# Side-chain changes in a minibinder against an EthD family reductase

The target is an EthD family reductase from unclassified Cyanobacteriota, or possibly one domain of it.

Target sequence: MTVSFFAIYKVPADKAVFDAHYFGTHRQLAQAIPGLLDYRINRVVASQMGESDLHMIVELVFESHSALKAAMASPQAKVAAQDVLKFGGEVVRFYVTEPASGPVI

Starting binder sequence: QKKKKKKKKDENEEFYELGLQIFEEFLEDFEEKYKEIVKKNKKNPEESKEELKKLKKEYKKLVKLYVFLFSLDV

Structure prediction before any mutation:
Amino acid sequence: MTVSFFAIYKVPADKAVFDAHYFGTHRQLAQAIPGLLDYRINRVVASQMGESDLHMIVELVFESHSALKAAMASPQAKVAAQDVLKFGGEVVRFYVTEPASGPVI
Amino acid sequence: QKKKKKKKKDENEEFYELGLQIFEEFLEDFEEKYKEIVKKNKKNPEESKEELKKLKKEYKKLVKLYVFLFSLDV
């Protein structure tokens, strides 16, 4: 069962500055994290209720909770975490998820 | 059942030791950056205050993230 680490970003003060750093620097740092099965970067382009409060939804996929923990212990993940908290710390929230298959009992 | 609990315990002990090492490295990095900011702004102490405030805020968030990750019981 895979595990995902989400970084969900609210709209930053300056989207252009945020995007320039994310795609110019941060993406390469995140790509270096060991054990990544997939890395999905989703820009929010529309919201049903008008202007979205979210700017970007990012997912890092790992094979297990143990793989996620080992990855986050790596030097590469530490560098990426330090970078994201510098440029995005005011707007980012982090989540850990599992695939859902039915009701929780 | 006993074998599964022992294996999980061994993994938790291994992860605990990794966690201690990570926090020591964060503290060392924070101290180095703190000293660099103070040294760089020797003549402008007010500028050091803002940079140090940002550094402290960043460090607190980093620690919170890693406490969250290392505290997951799954």

All structures and binding effects described here come from computation, not experiment.

## 1. Leu62Phe

Changing binder Leu62 to Phe is predicted to weaken binding greatly. In the incumbent, the best design so far, this leucine on the binder's second helix rests against Ala81, Gln82 and Leu85 of a target helix. The candidate cannot be placed reliably on the target, so its contacts are unknown. A rigid aromatic ring may fit poorly where the two helices meet.

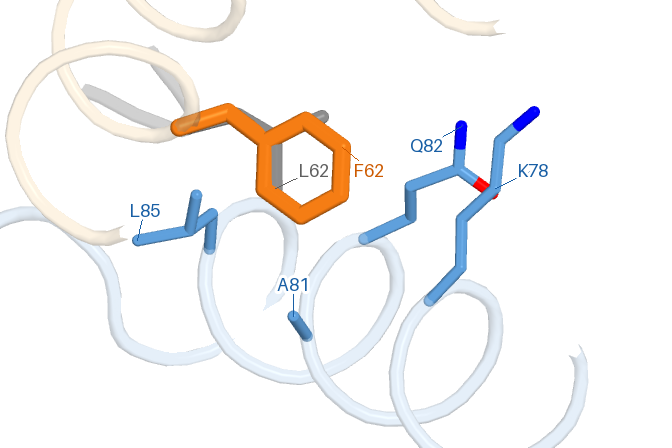
Leu62Phe near target Lys78, Ala81, Gln82 and Leu85, with the old side chain gray, the new one orange and target residues blue. Throughout, dashed lines are the polar contacts of just the one model drawn; only those that persist from model to model count as bonds in the text.

## 2. Leu62Met and Leu65Tyr

With Leu62Met and Leu65Tyr together, predicted binding is reduced. Met62 still touches target Gln82 and Leu85 but loses Ala81. Tyr65, also on the second helix, keeps the leucine's contacts with target strand residues Phe5 and Phe94 and extends to Ala81 and Leu85. Hydrogen bonds from binder Asp29 to target Gln82 and from binder Lys61 to the target Gly89 backbone disappear. The larger ring may disturb neighboring interactions, although either change could be responsible.

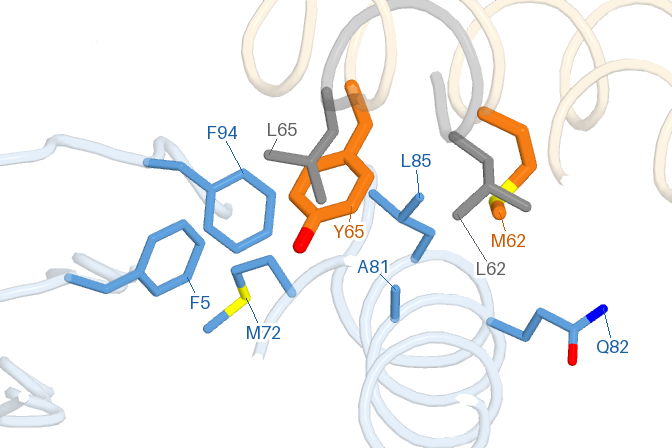
Leu62Met and Leu65Tyr with target Phe5, Met72, Ala81, Gln82, Leu85 and Phe94.

## 3. Ile22Phe and Leu69Phe

The pair Ile22Phe and Leu69Phe is predicted to be very harmful. In the incumbent, Ile22 on the first helix lies against target Ala73 and Lys78, and Leu69 on the second meets target Phe5 and Met72. No dependable binding arrangement emerges for the candidate. Both changes preserve hydrophobicity while adding bulk, which suggests a problem of shape at one or both sites.

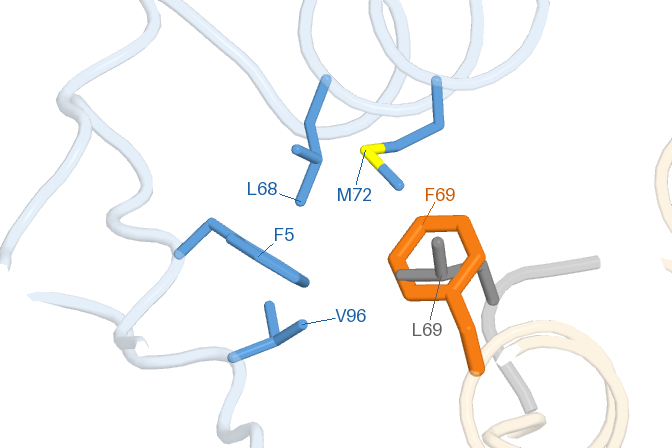
Leu69Phe beside target Phe5, Leu68, Met72 and Val96.

## 4. Lys57Val and Leu72Ile

Predicted binding is essentially unchanged by Lys57Val with Leu72Ile, and the incumbent stays. Val57 on the second helix gives up the lysine's salt bridge to target Glu90, and binder Lys61 loses its bridge to the same residue. In the binder's terminal loop, Ile72 behaves like leucine, touching target Val96 and hydrogen bonding through its backbone to target Lys69. Charge pairing with Glu90 thus appears dispensable, though new contacts, including a hydrogen bond from binder Tyr59 to target Gln82, may compensate.

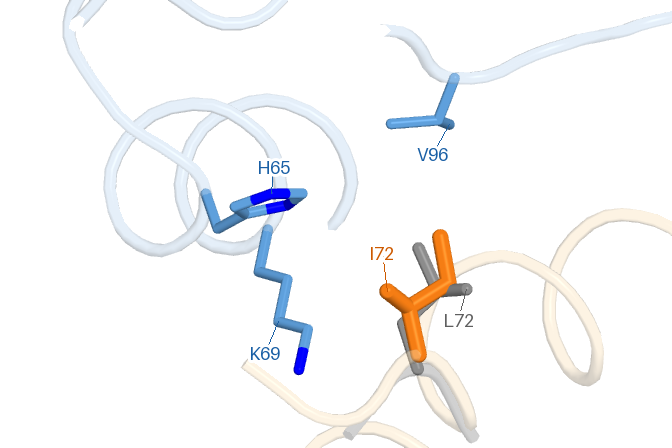
Leu72Ile with target His65, Lys69 and Val96.

## 5. Phe70Leu

Phe70Leu is predicted to weaken binding sharply. The incumbent's Phe70, near the end of the second helix, covers target Ala73. With leucine there, the binder's position becomes uncertain. Alanine offers little surface, so a broad ring may be needed to fill the space above it, but this modest contact does not fully explain so large an effect.

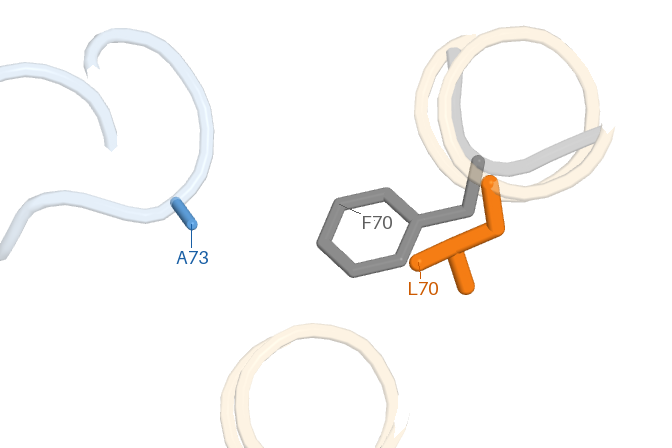
Phe70Leu next to target Ala73.

## 6. Glu58Asp and Leu65Arg

Combining Glu58Asp with Leu65Arg is predicted to be severely harmful. The incumbent's Glu58 lies along target Lys86, while Leu65 sits against target Phe5 and Phe94. The candidate yields no trustworthy complex. Burying arginine's charge in this hydrophobic patch is a plausible cause, but the shorter acid at position 58 may contribute.

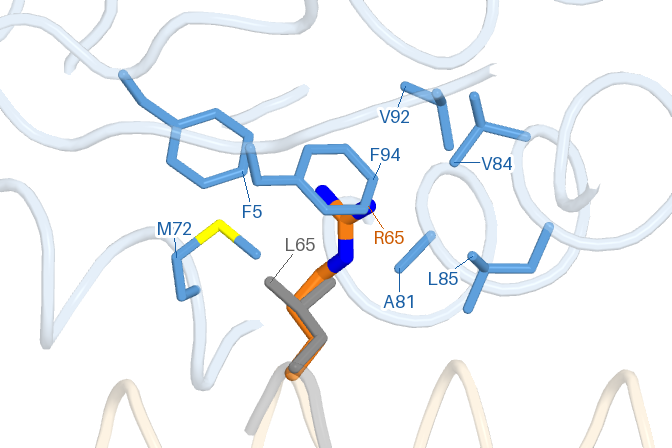
Leu65Arg, overlaid on the incumbent's binding arrangement, with target Phe5, Met72, Ala81, Val84, Leu85, Val92 and Phe94.

## 7. Leu62Ser

Predicted binding is greatly reduced by Leu62Ser, and the binder has no well-defined placement. Small, polar serine probably cannot replace leucine's packing against target Ala81, Gln82 and Leu85. Taken with the phenylalanine and methionine candidates, this suggests that the site favors leucine's particular size and shape as well as its hydrophobicity.

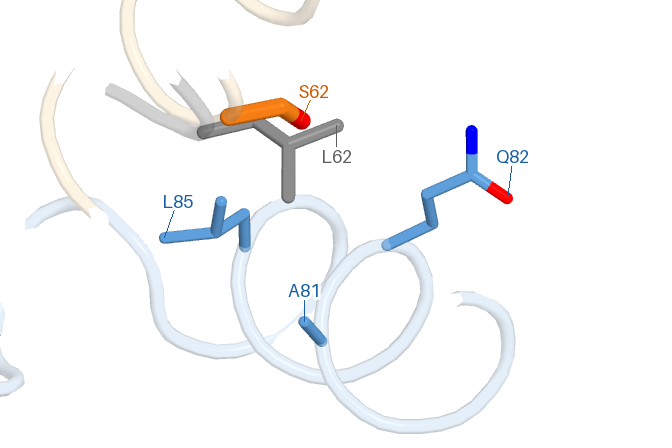
Leu62Ser facing target Ala81, Gln82 and Leu85.

## 8. Glu25Asp and Leu69Gln

Together, Glu25Asp and Leu69Gln are predicted to weaken binding substantially. In the incumbent, Glu25 on the first helix forms a salt bridge with target Lys78, and Leu69 contacts target Phe5 and Met72. The candidate's complex is too uncertain to interpret. Aspartate has less reach, and glutamine brings a polar amide to a nonpolar surface, so either could be costly.

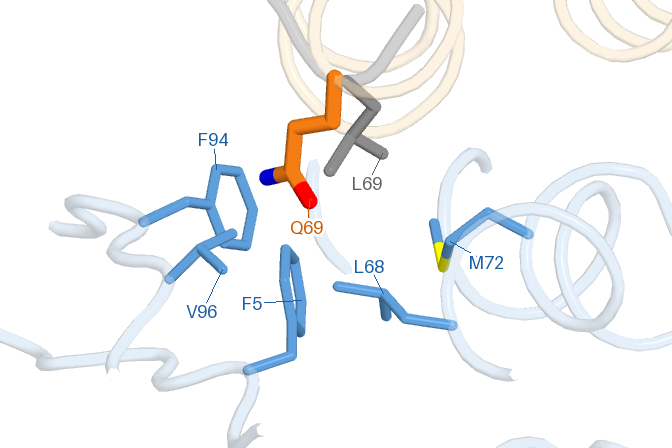
Leu69Gln, overlaid on the incumbent's binding arrangement, with target Phe5, Leu68, Met72, Phe94 and Val96.

## 9. Lys61Tyr

Lys61Tyr is predicted to be harmless, with no clear gain, so the incumbent stands. Lys61 on the second helix lies against target Leu85 and Gly89, hydrogen bonds to the Gly89 backbone and pairs with Glu90. Tyrosine keeps Leu85 but turns toward target Ala81 and Phe94, bonding to the Ala81 backbone. Binder Leu62 meanwhile loses its contact with Ala81. One set of interactions seems to be traded for another of similar value.

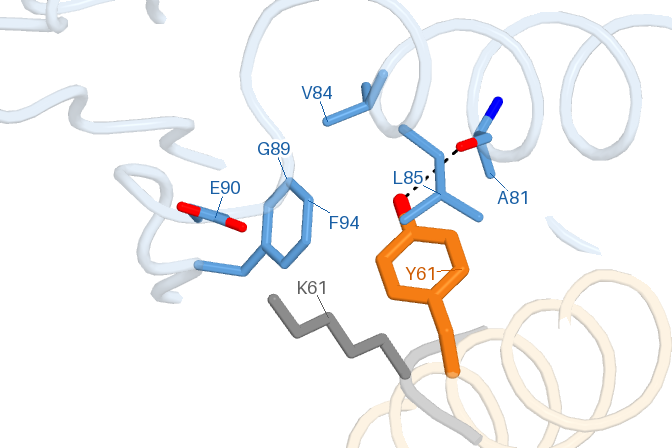
Lys61Tyr among target Ala81, Val84, Leu85, Gly89, Glu90 and Phe94.

## 10. Glu25Gln and Lys33Gln

Glu25Gln and Lys33Gln leave predicted binding about the same and are not retained. On the first helix, Gln25 only grazes target Lys78, giving up the salt bridge, while Gln33 removes a positive charge near target Lys86. Binder Asp29 and Glu58 now form salt bridges with Lys78 and Lys86, respectively. Neighboring acids appear able to stand in for Glu25.

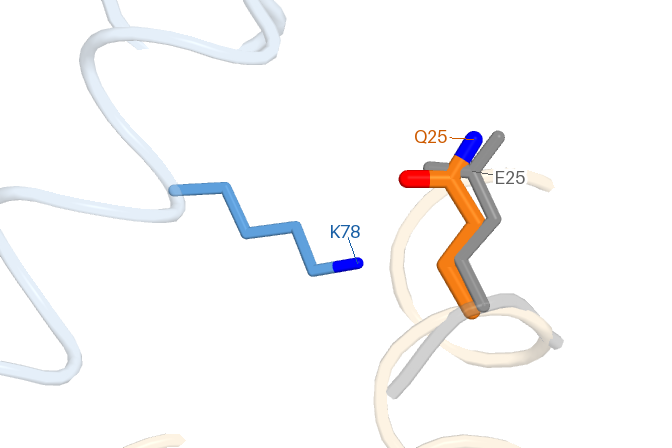
Glu25Gln beside target Lys78.

## 11. Glu58Met

The single change Glu58Met is predicted to be harmful. Whereas Glu58 on the second helix lies against target Lys86, methionine contacts Gly89. Binder Lys61 loses its packing with target Leu85 and Gly89 and its salt bridge to Glu90, which pairs with binder Lys54 instead. A long acidic side chain near Lys86 may help hold this stretch of helix in place.

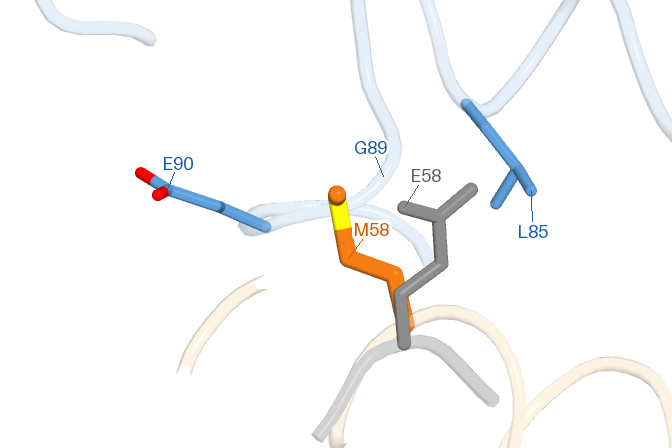
Glu58Met, with the incumbent overlaid on the new arrangement, near target Leu85, Gly89 and Glu90.

## 12. Leu72Tyr

Leu72Tyr is predicted to strengthen binding, and this candidate becomes the incumbent. The loop leucine touched target Val96 and made a backbone hydrogen bond to target Lys69. Tyrosine loses that bond but keeps Val96, lies against target His65 and Lys69, and hydrogen bonds to His65. Binder Tyr59 also gains a hydrogen bond to target Gln82. A ring with a polar tip probably suits this mixed surface, reaching residues that neither leucine nor isoleucine packs against.

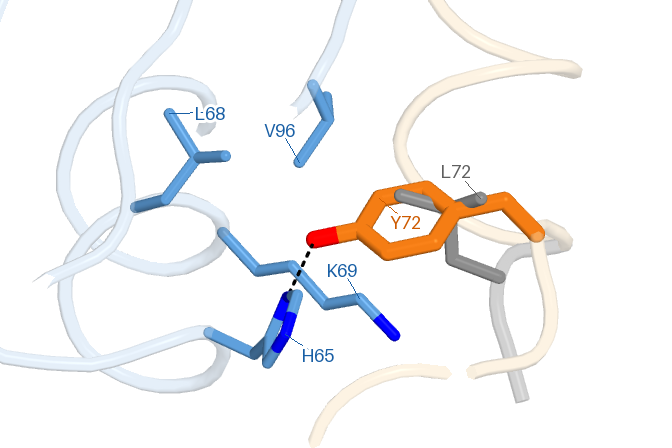
Leu72Tyr with target His65, Leu68, Lys69 and Val96.

## 13. Phe23Leu and Lys61Gln

With Phe23Leu and Lys61Gln added, predicted binding is improved, and both changes pass into the new incumbent. Position 23 on the first helix makes no lasting target contact as either residue. Gln61 preserves the lysine's packing on target Leu85 and Gly89 and its hydrogen bond to the Gly89 backbone, but not the salt bridge to Glu90. Binder Phe70 gains contact with target Met72. A neutral side chain may sit more easily against Leu85, or Leu23 may adjust the binder's own packing; the two effects cannot be separated.

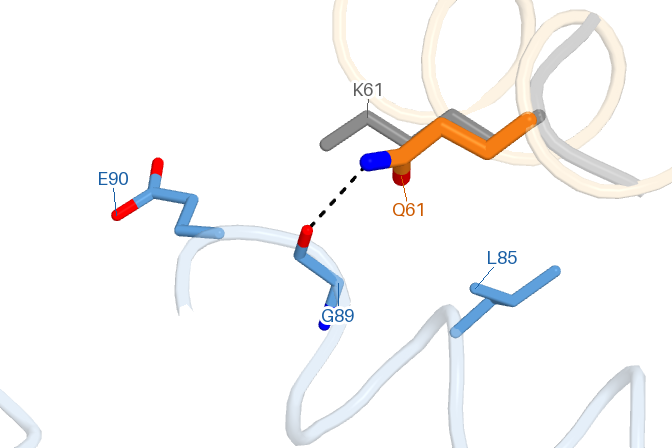
Lys61Gln with target Leu85, Gly89 and Glu90.

## 14. Leu65Trp and Leu69Phe

Introducing Leu65Trp with Leu69Phe is predicted to weaken binding, and the incumbent is kept. Trp65 retains target Phe94 and spreads over Ala81, Val84, Leu85 and Val92, but loses Phe5. Phe69 adds target Phe94 to the leucine's contacts with Phe5 and Met72. Binder Glu58 shifts from target Lys86 to Leu85. Broader contact need not mean a better fit, and the rings may crowd a patch that the leucines already fill. Neither change is tested alone.

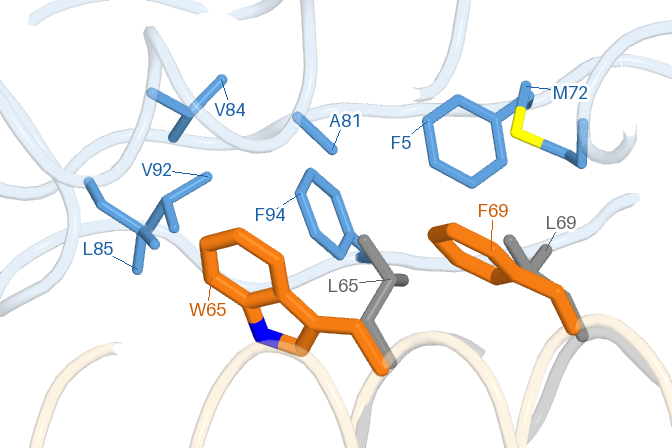
Leu65Trp and Leu69Phe with target Phe5, Met72, Ala81, Val84, Leu85, Val92 and Phe94.

## 15. Glu11Gln and Val74Asn

Glu11Gln with Val74Asn is predicted to be harmless but no more, and neither is adopted. On the first helix, Gln11 hydrogen bonds to target Ser66, which glutamate only brushes. At the binder's C-terminus, Asn74 touches target His65 as valine does. These positions are probably peripheral, where competition from water limits the value of a new hydrogen bond.

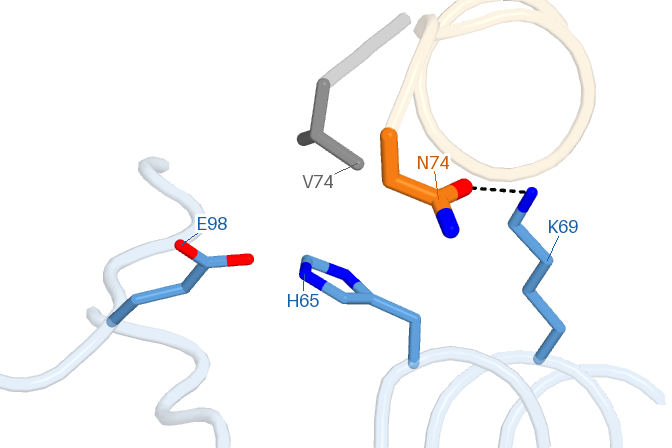
Val74Asn near target His65, Lys69 and Glu98.

## 16. Gln61Met

After Gln61Met, predicted binding is largely unchanged, and glutamine stays. Methionine keeps the packing against target Leu85 and Gly89 but cannot make the side-chain hydrogen bond to the Gly89 backbone. That bond appears optional. Contact with Leu85 is the feature shared by lysine, tyrosine, glutamine and methionine here.

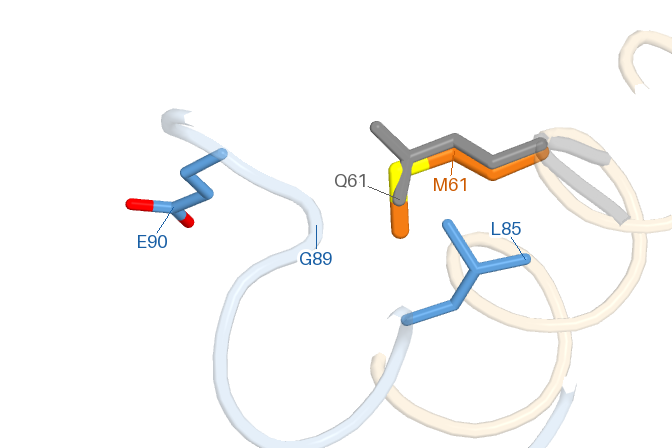
Gln61Met with target Leu85, Gly89 and Glu90.

## 17. Lys33Glu

The charge reversal Lys33Glu is predicted to have little effect on binding, so the incumbent remains. Lys33 makes only glancing contact with target Gln82, whereas glutamate forms a salt bridge with target Lys86. Further bridges link binder Asp29 to target Lys78 and binder Glu58 to Lys86. Such pairs may be too exposed to solvent to add much.

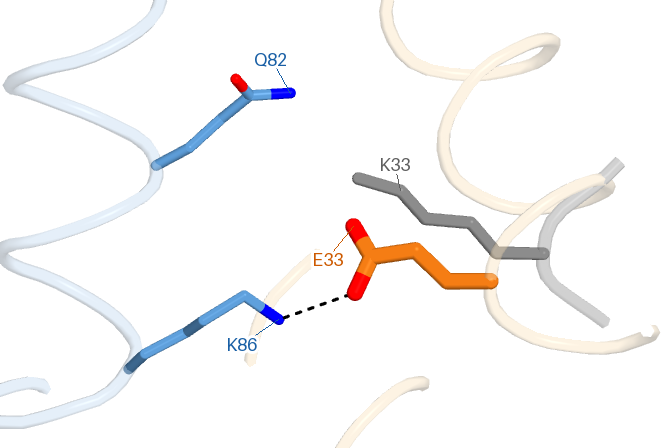
Lys33Glu near target Gln82 and Lys86.

## Final design

The best design overall carries Phe23Leu, Lys61Gln and Leu72Tyr. Its predicted binding is greatly improved over the start, and its interface is modelled with confidence.

Final binder sequence: QKKKKKKKKDENEEFYELGLQILEEFLEDFEEKYKEIVKKNKKNPEESKEELKKLKKEYKQLVKLYVFLFSYDV

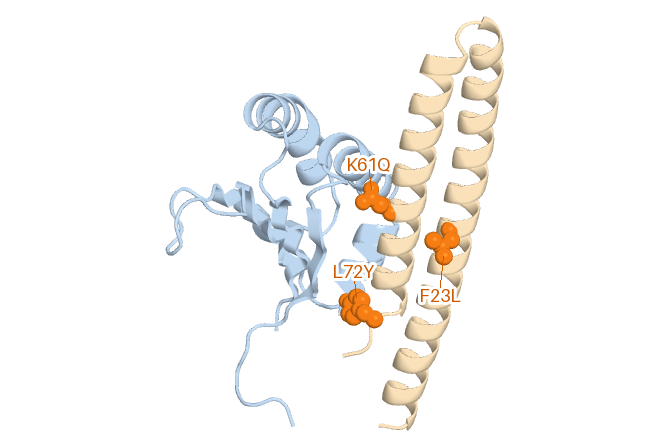
The final complex, with the target pale blue, the binder pale orange and side chains that differ from the start shown as orange spheres.

## What the predictions favor

The predictions favor a closely fitted hydrophobic core on the binder's second helix. Leu62 sits against target Ala81, Gln82 and Leu85, and Phe70 against target Lys69, Met72 and Ala73. Single changes support both choices. Leu65 and Leu69, over target Phe5, Phe94 and Met72, and Ile22, against target Ala73 and Lys78, also seem best left aliphatic and medium-sized, although that evidence comes from paired changes.

Around this core, the predictions favor tyrosine at binder position 72, spanning target His65, Lys69 and Val96, and glutamate at position 58, beside target Lys86. Position 61 accepts varied side chains that reach target Leu85, with glutamine and methionine faring about equally. Extra salt bridges and hydrogen bonds at the rim bring little predicted benefit. The changes to avoid are aromatic, polar or charged replacements for the core leucines, a smaller residue in place of Phe70, and a hydrophobic one in place of Glu58.